Designing a minibinder for membrane-bound FAD-containing D-sorbitol dehydrogenase

The target is bacterial membrane-bound FAD-containing D-sorbitol dehydrogenase, possibly a single domain of it.

Target sequence: MQGRTDRFLSLSAVLTGFTRAELLCAGVVDEYLRTLDAILPAGLVDELLAACEQLPQGVDLESAFTAQILDDPRMGPVARNLVLLWYCGTWTALPDAWRAAYGASPLDTNHVVSAVAYQAGLQWVAAGAHPAGAQQQGFGAWAMAPERSDP

Starting binder sequence: GKVTVELERRSLQLPVIADVFKDYLEELKKEGKVISFSVEKTDEKVIITYTLSSGQVITLRFKRVDN

Predicted complex (target, then binder):
């Protein structure tokens, strides 16, 4: 049985287009799981992971992911938020209708999760850039997503 | 030299990435954190370009992976 971290990496790879290894090397997986558990109703993260694991492999995965996760009224908005979480280190508040239907958390607000999360954002890796306003980090900082490690 | 990771063939959610970023960048522009942005989406690629209030320009390029 895969650990919870490995299951989250698999889901995240489908959503972001980055490999599981690249995502692990960002160094924020555990922080993001804690963030999701703090914000979302109990059990929702695990249900999302389980739903992803039940999807077909191969050429049917993209369409099944859309139909069974992204179009789902409960899991879909969460999965969409995971894209910005990974790319920008940012949580965006879930829609009002979602909060009314499934529960509001005081932590479900628009915010950058942490300075570390923002700096680890996939947007910098995908752009070949440095975090905004981070000129003091030097040019080596752009390599942080793989942490100078490679497959 | 820069190592560009050519994405291996895999399931990639290009429409979701484009839609999520478009909505997010629209909000950041209203807040003054983004000066301008564009999202180009075709069946084969997504290109997202935005200028942060600092003046930094970010370009994200996504391709559909073959093989």
């Amino acid at each position: 049985m895969q650990g919870r971290t490995d299951r989250f990496l698999s889901l995240s790879a489908v959503l972001t287009g980055f490999t599981r290894a690249e995502l692990l090397c960002a160094g924020v997986v555990d922080e993001y799981l804690r963030t999701l558990d703090a914000i979302l109703p109990a059990g929702l993260v695990d249900e999302l992971l389980a739903a992803c694991e039940q999807l077909p492999q191969g050429v049917d995965l993209e369409s099944a992911f859309t139909a069974q996760i992204l179009d789902d009224p409960r899991m879909g908005p969460v999965a969409r938020n995971l894209v910005l979480l990974w790319y920008c280190g940012t949580w965006t508040a879930l829609p009002d209708a979602w909060r009314a239907a499934y529960g509001a958390s005081p932590l479900d607000t628009n915010h950058v999760v942490s300075a570390v999360a923002y700096q680890a954002g996939l947007q910098w890796v995908a752009a070949g850039a440095h975090p905004a306003g981070a000129q003091q980090q030097g040019f080596g900082a752009w390599a942080m997503a793989p942490e100078r490690s490679d497959p | 030299g820069k190592v560009t990771v050519e994405l291996e063939r895999r399931s990639l959610q290009l429409p979701v990435i484009a839609d999520v970023f478009k909505d997010y960048l629209e909000e950041l522009k209203k807040e003054g954190k983004v000066i301008s942005f564009s999202v180009e989406k075709t069946d084969e690629k997504v290109i997202i370009t935005y200028t942060l209030s600092s003046g930094q320009v970010i370009t994200l390029r996504f391709k559909r992976v073959d093989n």

Every structure and outcome here is a computer prediction, and none has been tested in the laboratory.

What does Q56N, in the binder's fourth strand, do to the starting design? The modelled interface deteriorates. Q56 hydrogen-bonds to the backbone of target H130, whereas N56 only grazes target S149. The binder shifts, gaining contacts around target G17, F18 and E22 but losing one with F65. Asparagine may be too short to reach H130, though the wider rearrangement could matter as much.

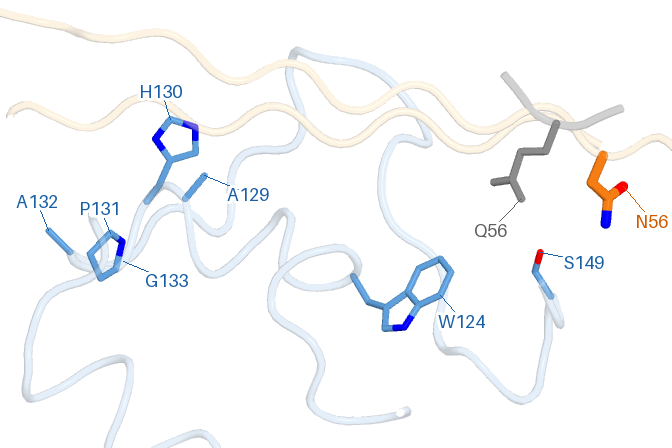
Q56N near target H130 and S149, with the old side chain in gray, the new one in orange and target residues in blue. Here and below, any dashes link polar atoms that lie close in one sampled model; some don't hold up in repeat predictions, and the text doesn't count them.

How does L60R, on the same strand, compare with the starting design? The modelled interface deteriorates sharply. L60 rests against target Q123, and arginine keeps that contact and adds a hydrogen bond. However, the binder moves, and its Y50 and Q56 lose their hydrogen bonds to target Q123 and H130. A long, charged side chain probably fits poorly where leucine sat.

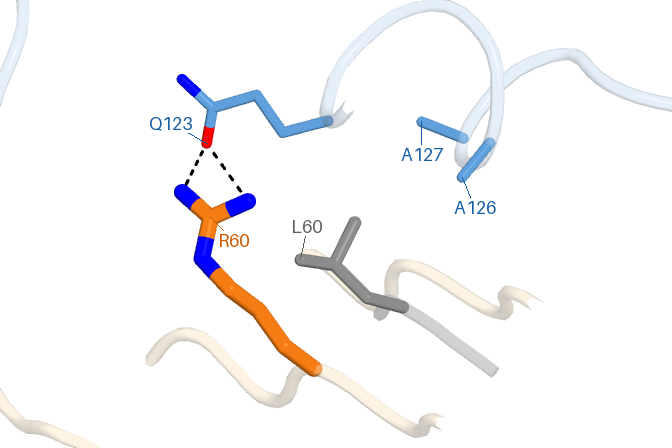
L60R with target Q123, A126 and A127.

What happens with I58L, also in the fourth strand? The modelled interface improves, and this candidate becomes the current lead. I58 packs against target W124, while L58 reaches Q123 and A127 as well. Leucine branches one carbon farther from the backbone than isoleucine, which seems to spread the same nonpolar bulk better over this target helix.

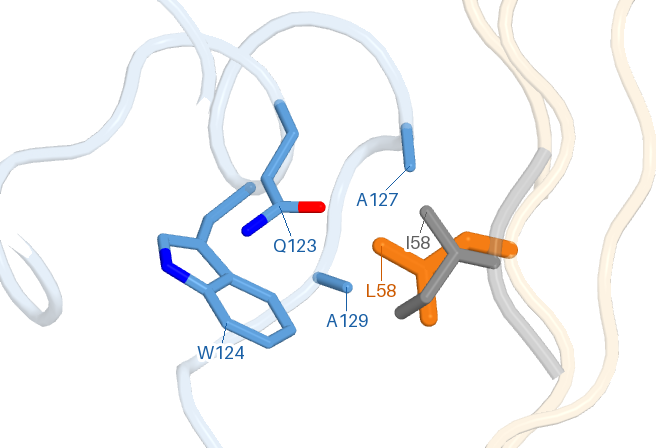
I58L with target Q123, W124, A127 and A129.

How does the current lead respond to the loop mutation S54N? The modelled interface is essentially unchanged, so S54 stays. Serine lies against target Q136, while asparagine just brushes A132 and G133. The binder shifts, bringing its R9 against target F18 and its L12 against L61, with no net benefit. Either small polar residue appears acceptable here.

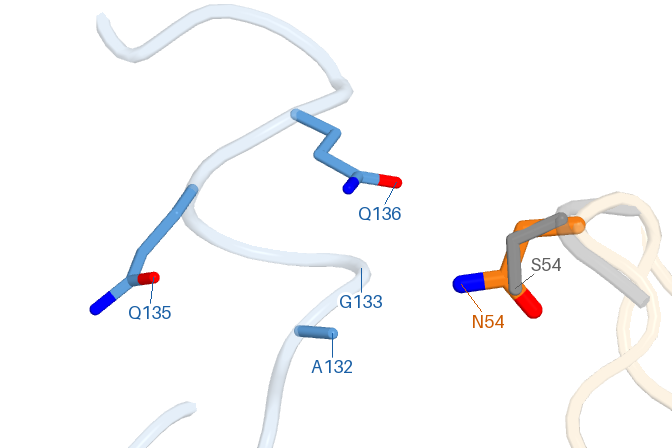
S54N with target A132, G133, Q135 and Q136.

What comes of V5I, near the binder's N-terminus? The modelled interface holds level, and the mutation is not kept. V5 has only a faint contact with target A126, and I5 forms a backbone-to-backbone hydrogen bond with it. That bond does not use the side chain, so the extra carbon may have little to do.

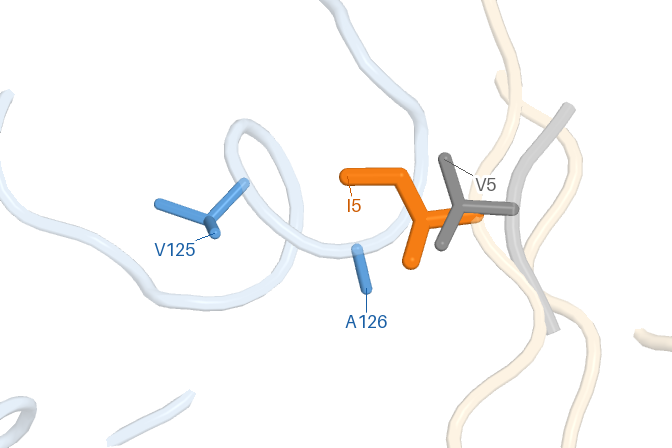
V5I beside target V125 and A126.

What is the effect of L7F, in the same N-terminal loop? There is no appreciable change in the modelled interface, and L7 is retained. Leucine packs against target F18, and the larger ring also covers G17 and A126. Meanwhile binder V16 loses contact with target R80, so a gain in one place may be offset in another.

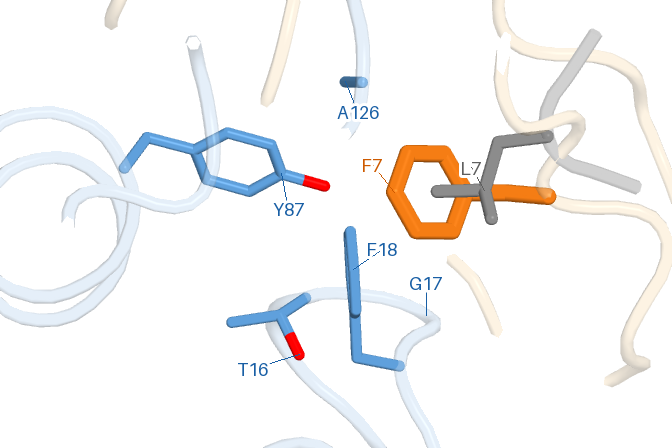
L7F among target T16, G17, F18, Y87 and A126.

How does L60K fare in the fourth strand of the current lead? The modelled interface deteriorates severely. L60 now packs against target Q123, A126 and A127, but lysine holds only Q123, to which it hydrogen-bonds. The binder shifts and, despite new contacts near its N-terminus, loses those from V16, L52 and Q56 to target R80, W124 and H130. As with arginine, a hydrogen bond seems a poor trade for nonpolar packing here.

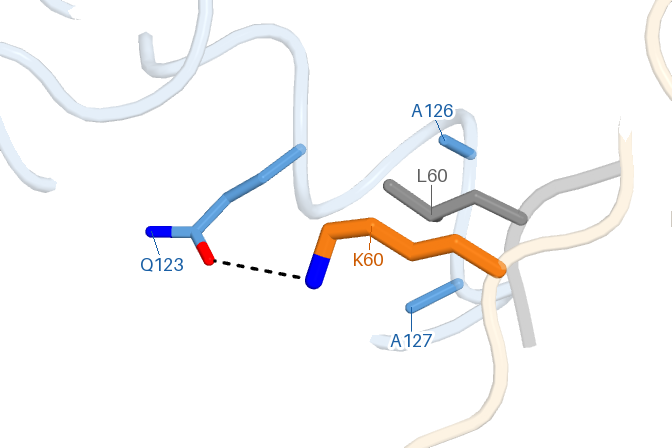
L60K with target Q123, A126 and A127.

What follows when S11A, in the first strand, is combined with N67W at the C-terminus? The modelled interface improves, and both mutations enter the current lead. S11 skims target V14, L61 and E62, and A11 just as lightly skims T16 and G17. N67 packs against target V59, and the broad tryptophan ring extends this to G58. Binder R9 also gains target F18, and binder L12 gains L61 and E62. Added packing is a plausible cause, but neither mutation is tested alone, so the credit cannot be assigned.

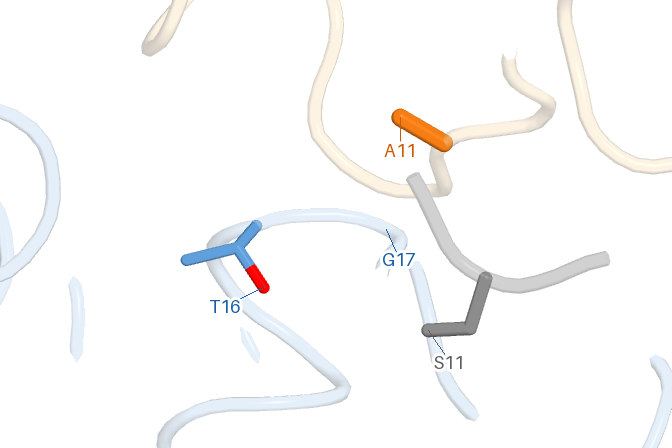
S11A near target T16 and G17, with the old binder superimposed on the new pose.

What does Q56E do in the fourth strand? The modelled interface stays about the same, and Q56 remains. Glutamate gives up the hydrogen bond to the backbone of target H130 and lies loosely by A129 and H130. The shifted binder gains contacts with target F18, A126 and G128, while its R9 loses a salt bridge to E22. Since Q56N and Q56E both lose the H130 bond but fare differently, that bond alone cannot explain the outcomes. Side-chain length or compensating contacts may matter.

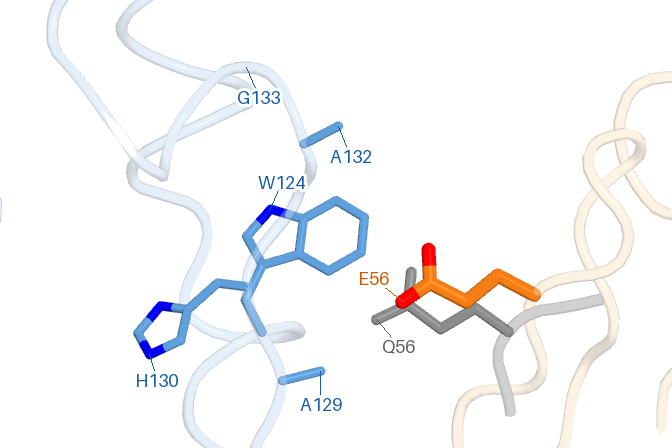
Q56E with target W124, A129, H130, A132 and G133.

What is the result of I17V, in the binder's helix? A large deterioration of the modelled interface follows. I17 lightly touches target L15, T16 and V83, and valine keeps only the touch on V83. Binder Q13 also swaps its hydrogen bond from the backbone of target E62 to T66. Removing a carbon may leave a gap, but these modest changes do not fully explain so large an effect.

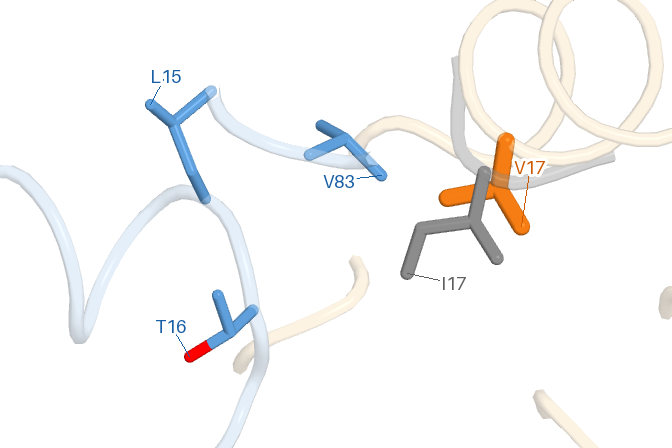
I17V with target L15, T16 and V83.

How does R9G, in the N-terminal loop, affect the current lead? The modelled interface improves, and the mutation is carried forward. R9 packs against target G17 and F18 and forms a salt bridge with E22, whereas glycine makes no lasting contact. The binder shifts and its R10 takes over all of these interactions, although its L12 and Q13 lose contacts around target L61 and E62. Glycine's flexibility may let the neighbouring arginine serve the same patch from a better position.

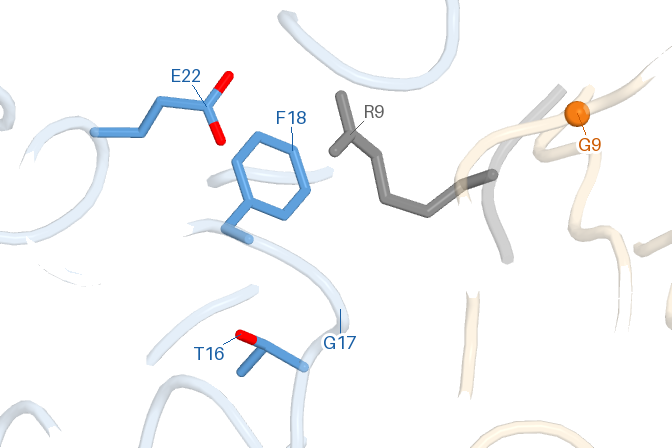
R9G with target T16, G17, F18 and E22.

What happens with L12K, in the first strand? The modelled interface deteriorates greatly. L12 only grazes target L15, T16 and G17, while lysine lies against E62 without forming a salt bridge. The binder moves, its Q13 leaves target L61, and its L14 leaves target V14 and L15. Leucine may matter mostly for keeping these neighbours in place.

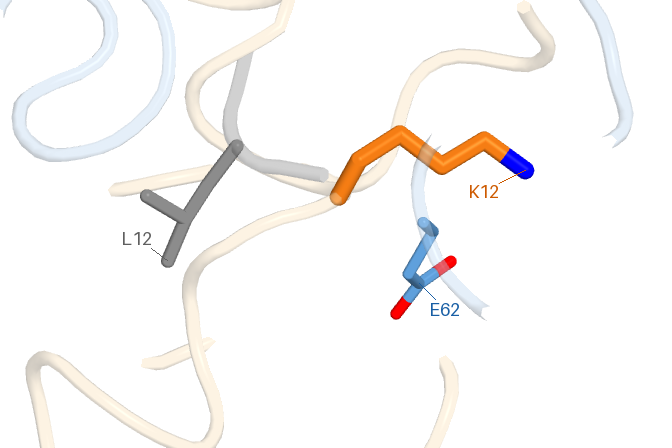
L12K near target E62, with the old binder overlaid on the new pose.

And what about L12M at the same position? Here too the modelled interface deteriorates, though less than with lysine. Methionine loses leucine's light contacts with target L15, T16 and G17 and finds no steady replacement. Farther away, binder W67 gains target G58, but L60 loses target Y87 and D66 loses V59. The local contacts explain little, although both substitutions suggest that leucine's branched shape suits this position better than a long, flexible chain.

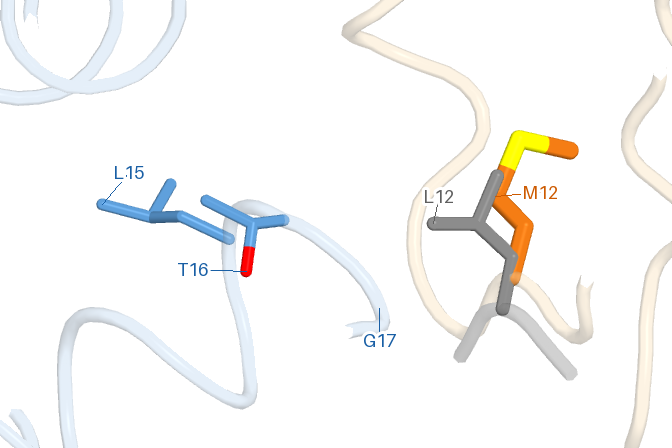
L12M with target L15, T16 and G17.

How does the loop mutation S54L fare together with L60Q in the fourth strand? The pair makes the modelled interface deteriorate sharply. Position 54 exchanges a faint contact with target Q136 for packing against W142. L60 covers target Y87, Q123, A126 and A127, but glutamine meets only G128, and in the shifted binder R10 loses target G17, F18 and E22. A polar residue at 60 is a likely contributor, given the arginine and lysine results, but the two mutations cannot be separated.

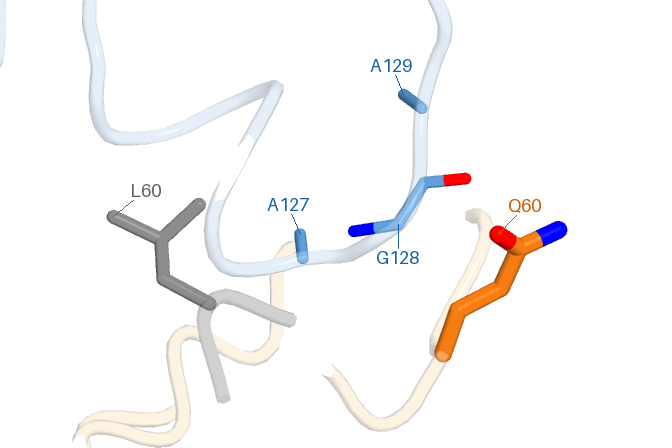
L60Q with target A127, G128 and A129, with the old binder superimposed on the new pose.

What does F62L, farther along the fourth strand, bring? The modelled interface deteriorates. Binder F62 packs against target Y87, which the smaller leucine hardly reaches. The binder shifts, gaining some contacts through Q13 and I17, while its R10 loses target F18 and its L14 loses target V14. An aromatic ring probably provides reach and a flat surface against the tyrosine that leucine cannot match.

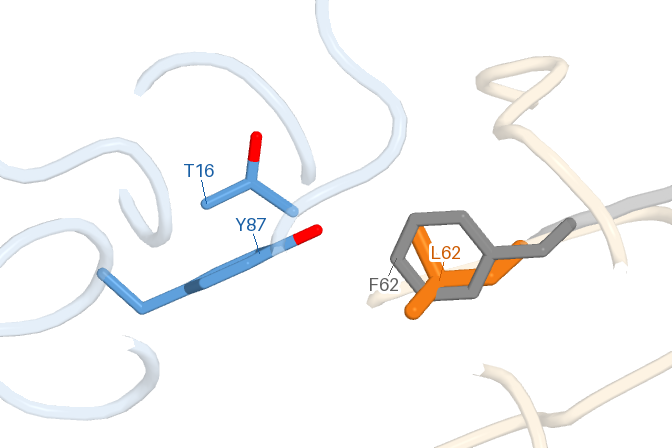
F62L with target T16 and Y87.

What is the outcome of R64K, on that same strand? The modelled interface deteriorates severely. Both side chains form a salt bridge with target E62, so that contact does not explain the result. Elsewhere, despite some new packing, binder F21 loses target L84, and Q56 and D66 lose hydrogen bonds to the backbone of target H130 and V59. Arginine's longer reach and flat, charged tip may set a geometry that lysine does not reproduce.

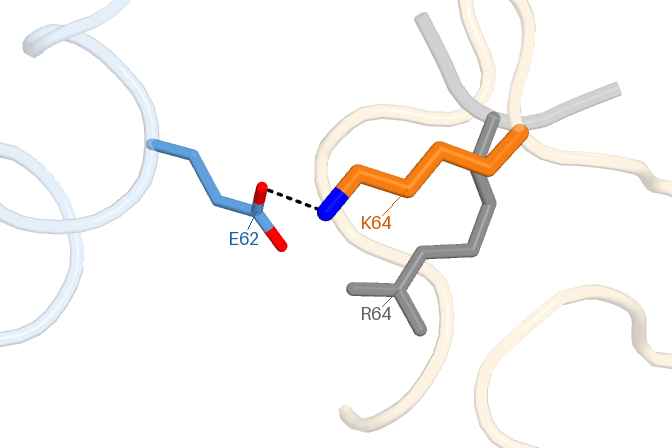
R64K beside target E62.

How do L58E and L60F, side by side on the fourth strand, perform together? The modelled interface deteriorates greatly, and the binder adopts a different pose altogether. L58 packs against target W124 and A127, but glutamate makes no stable contact. Of the target residues that L60 covers, phenylalanine keeps Q123 and loses Y87, A126 and A127. A charge on a nonpolar patch, an oversized ring or both could be responsible.

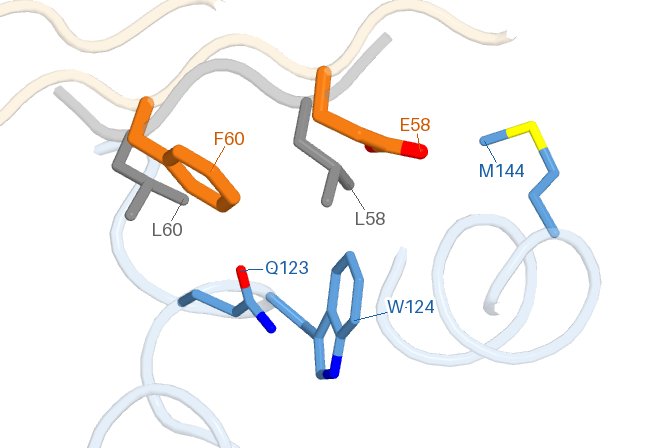
L58E and L60F with target Q123, W124 and M144, with the old binder overlaid on the new pose.

The best design overall is the lead established by R9G, which also carries S11A, I58L and N67W. Its modelled interface is greatly improved over the start and is predicted with confidence.

Final binder sequence: GKVTVELEGRALQLPVIADVFKDYLEELKKEGKVISFSVEKTDEKVIITYTLSSGQVLTLRFKRVDW

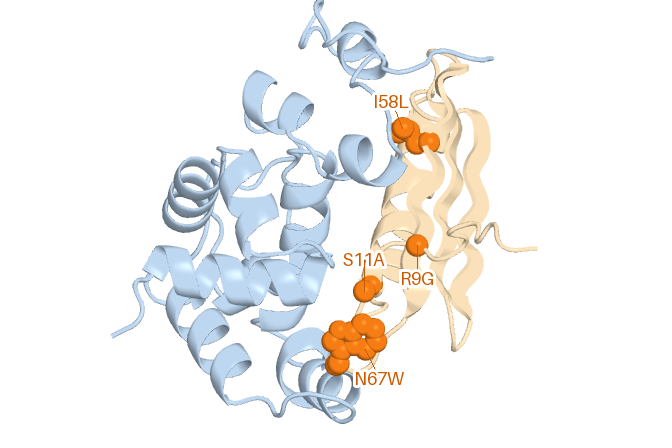
The whole final complex, with the target in pale blue, the binder in pale orange and side chains that differ from the start as orange spheres.

For this target, the predictions favor nonpolar packing across two neighbouring patches. On one, binder L52, L58 and L60 cover the target helix from Q123 to A127, with leucine preferred among the residues tried at 58 and 60. On the other, binder I17, V20, F21 and Y24 cover the area around target V83, L84, Y87 and C88, and an aromatic residue at binder position 62 adds to the packing on Y87. Binder L14 and V16 extend the surface to target F65 and L70, although of the helix and loop residues named here only I17 is tested by mutation.

Around this core, the predictions favor arginine at binder 10 for target F18 and E22, with glycine before it, and arginine at 64 for target E62. Binder Y50 and Q56 supply hydrogen bonds to target Q123 and H130, and A11 and W67 are supported only as a pair. The conservative changes tried at binder 5, 7 and 54 make little difference. The predictions argue against a positive charge at 60, smaller side chains at 17, 56 or 62, lysine at 64, and lysine or methionine in place of L12.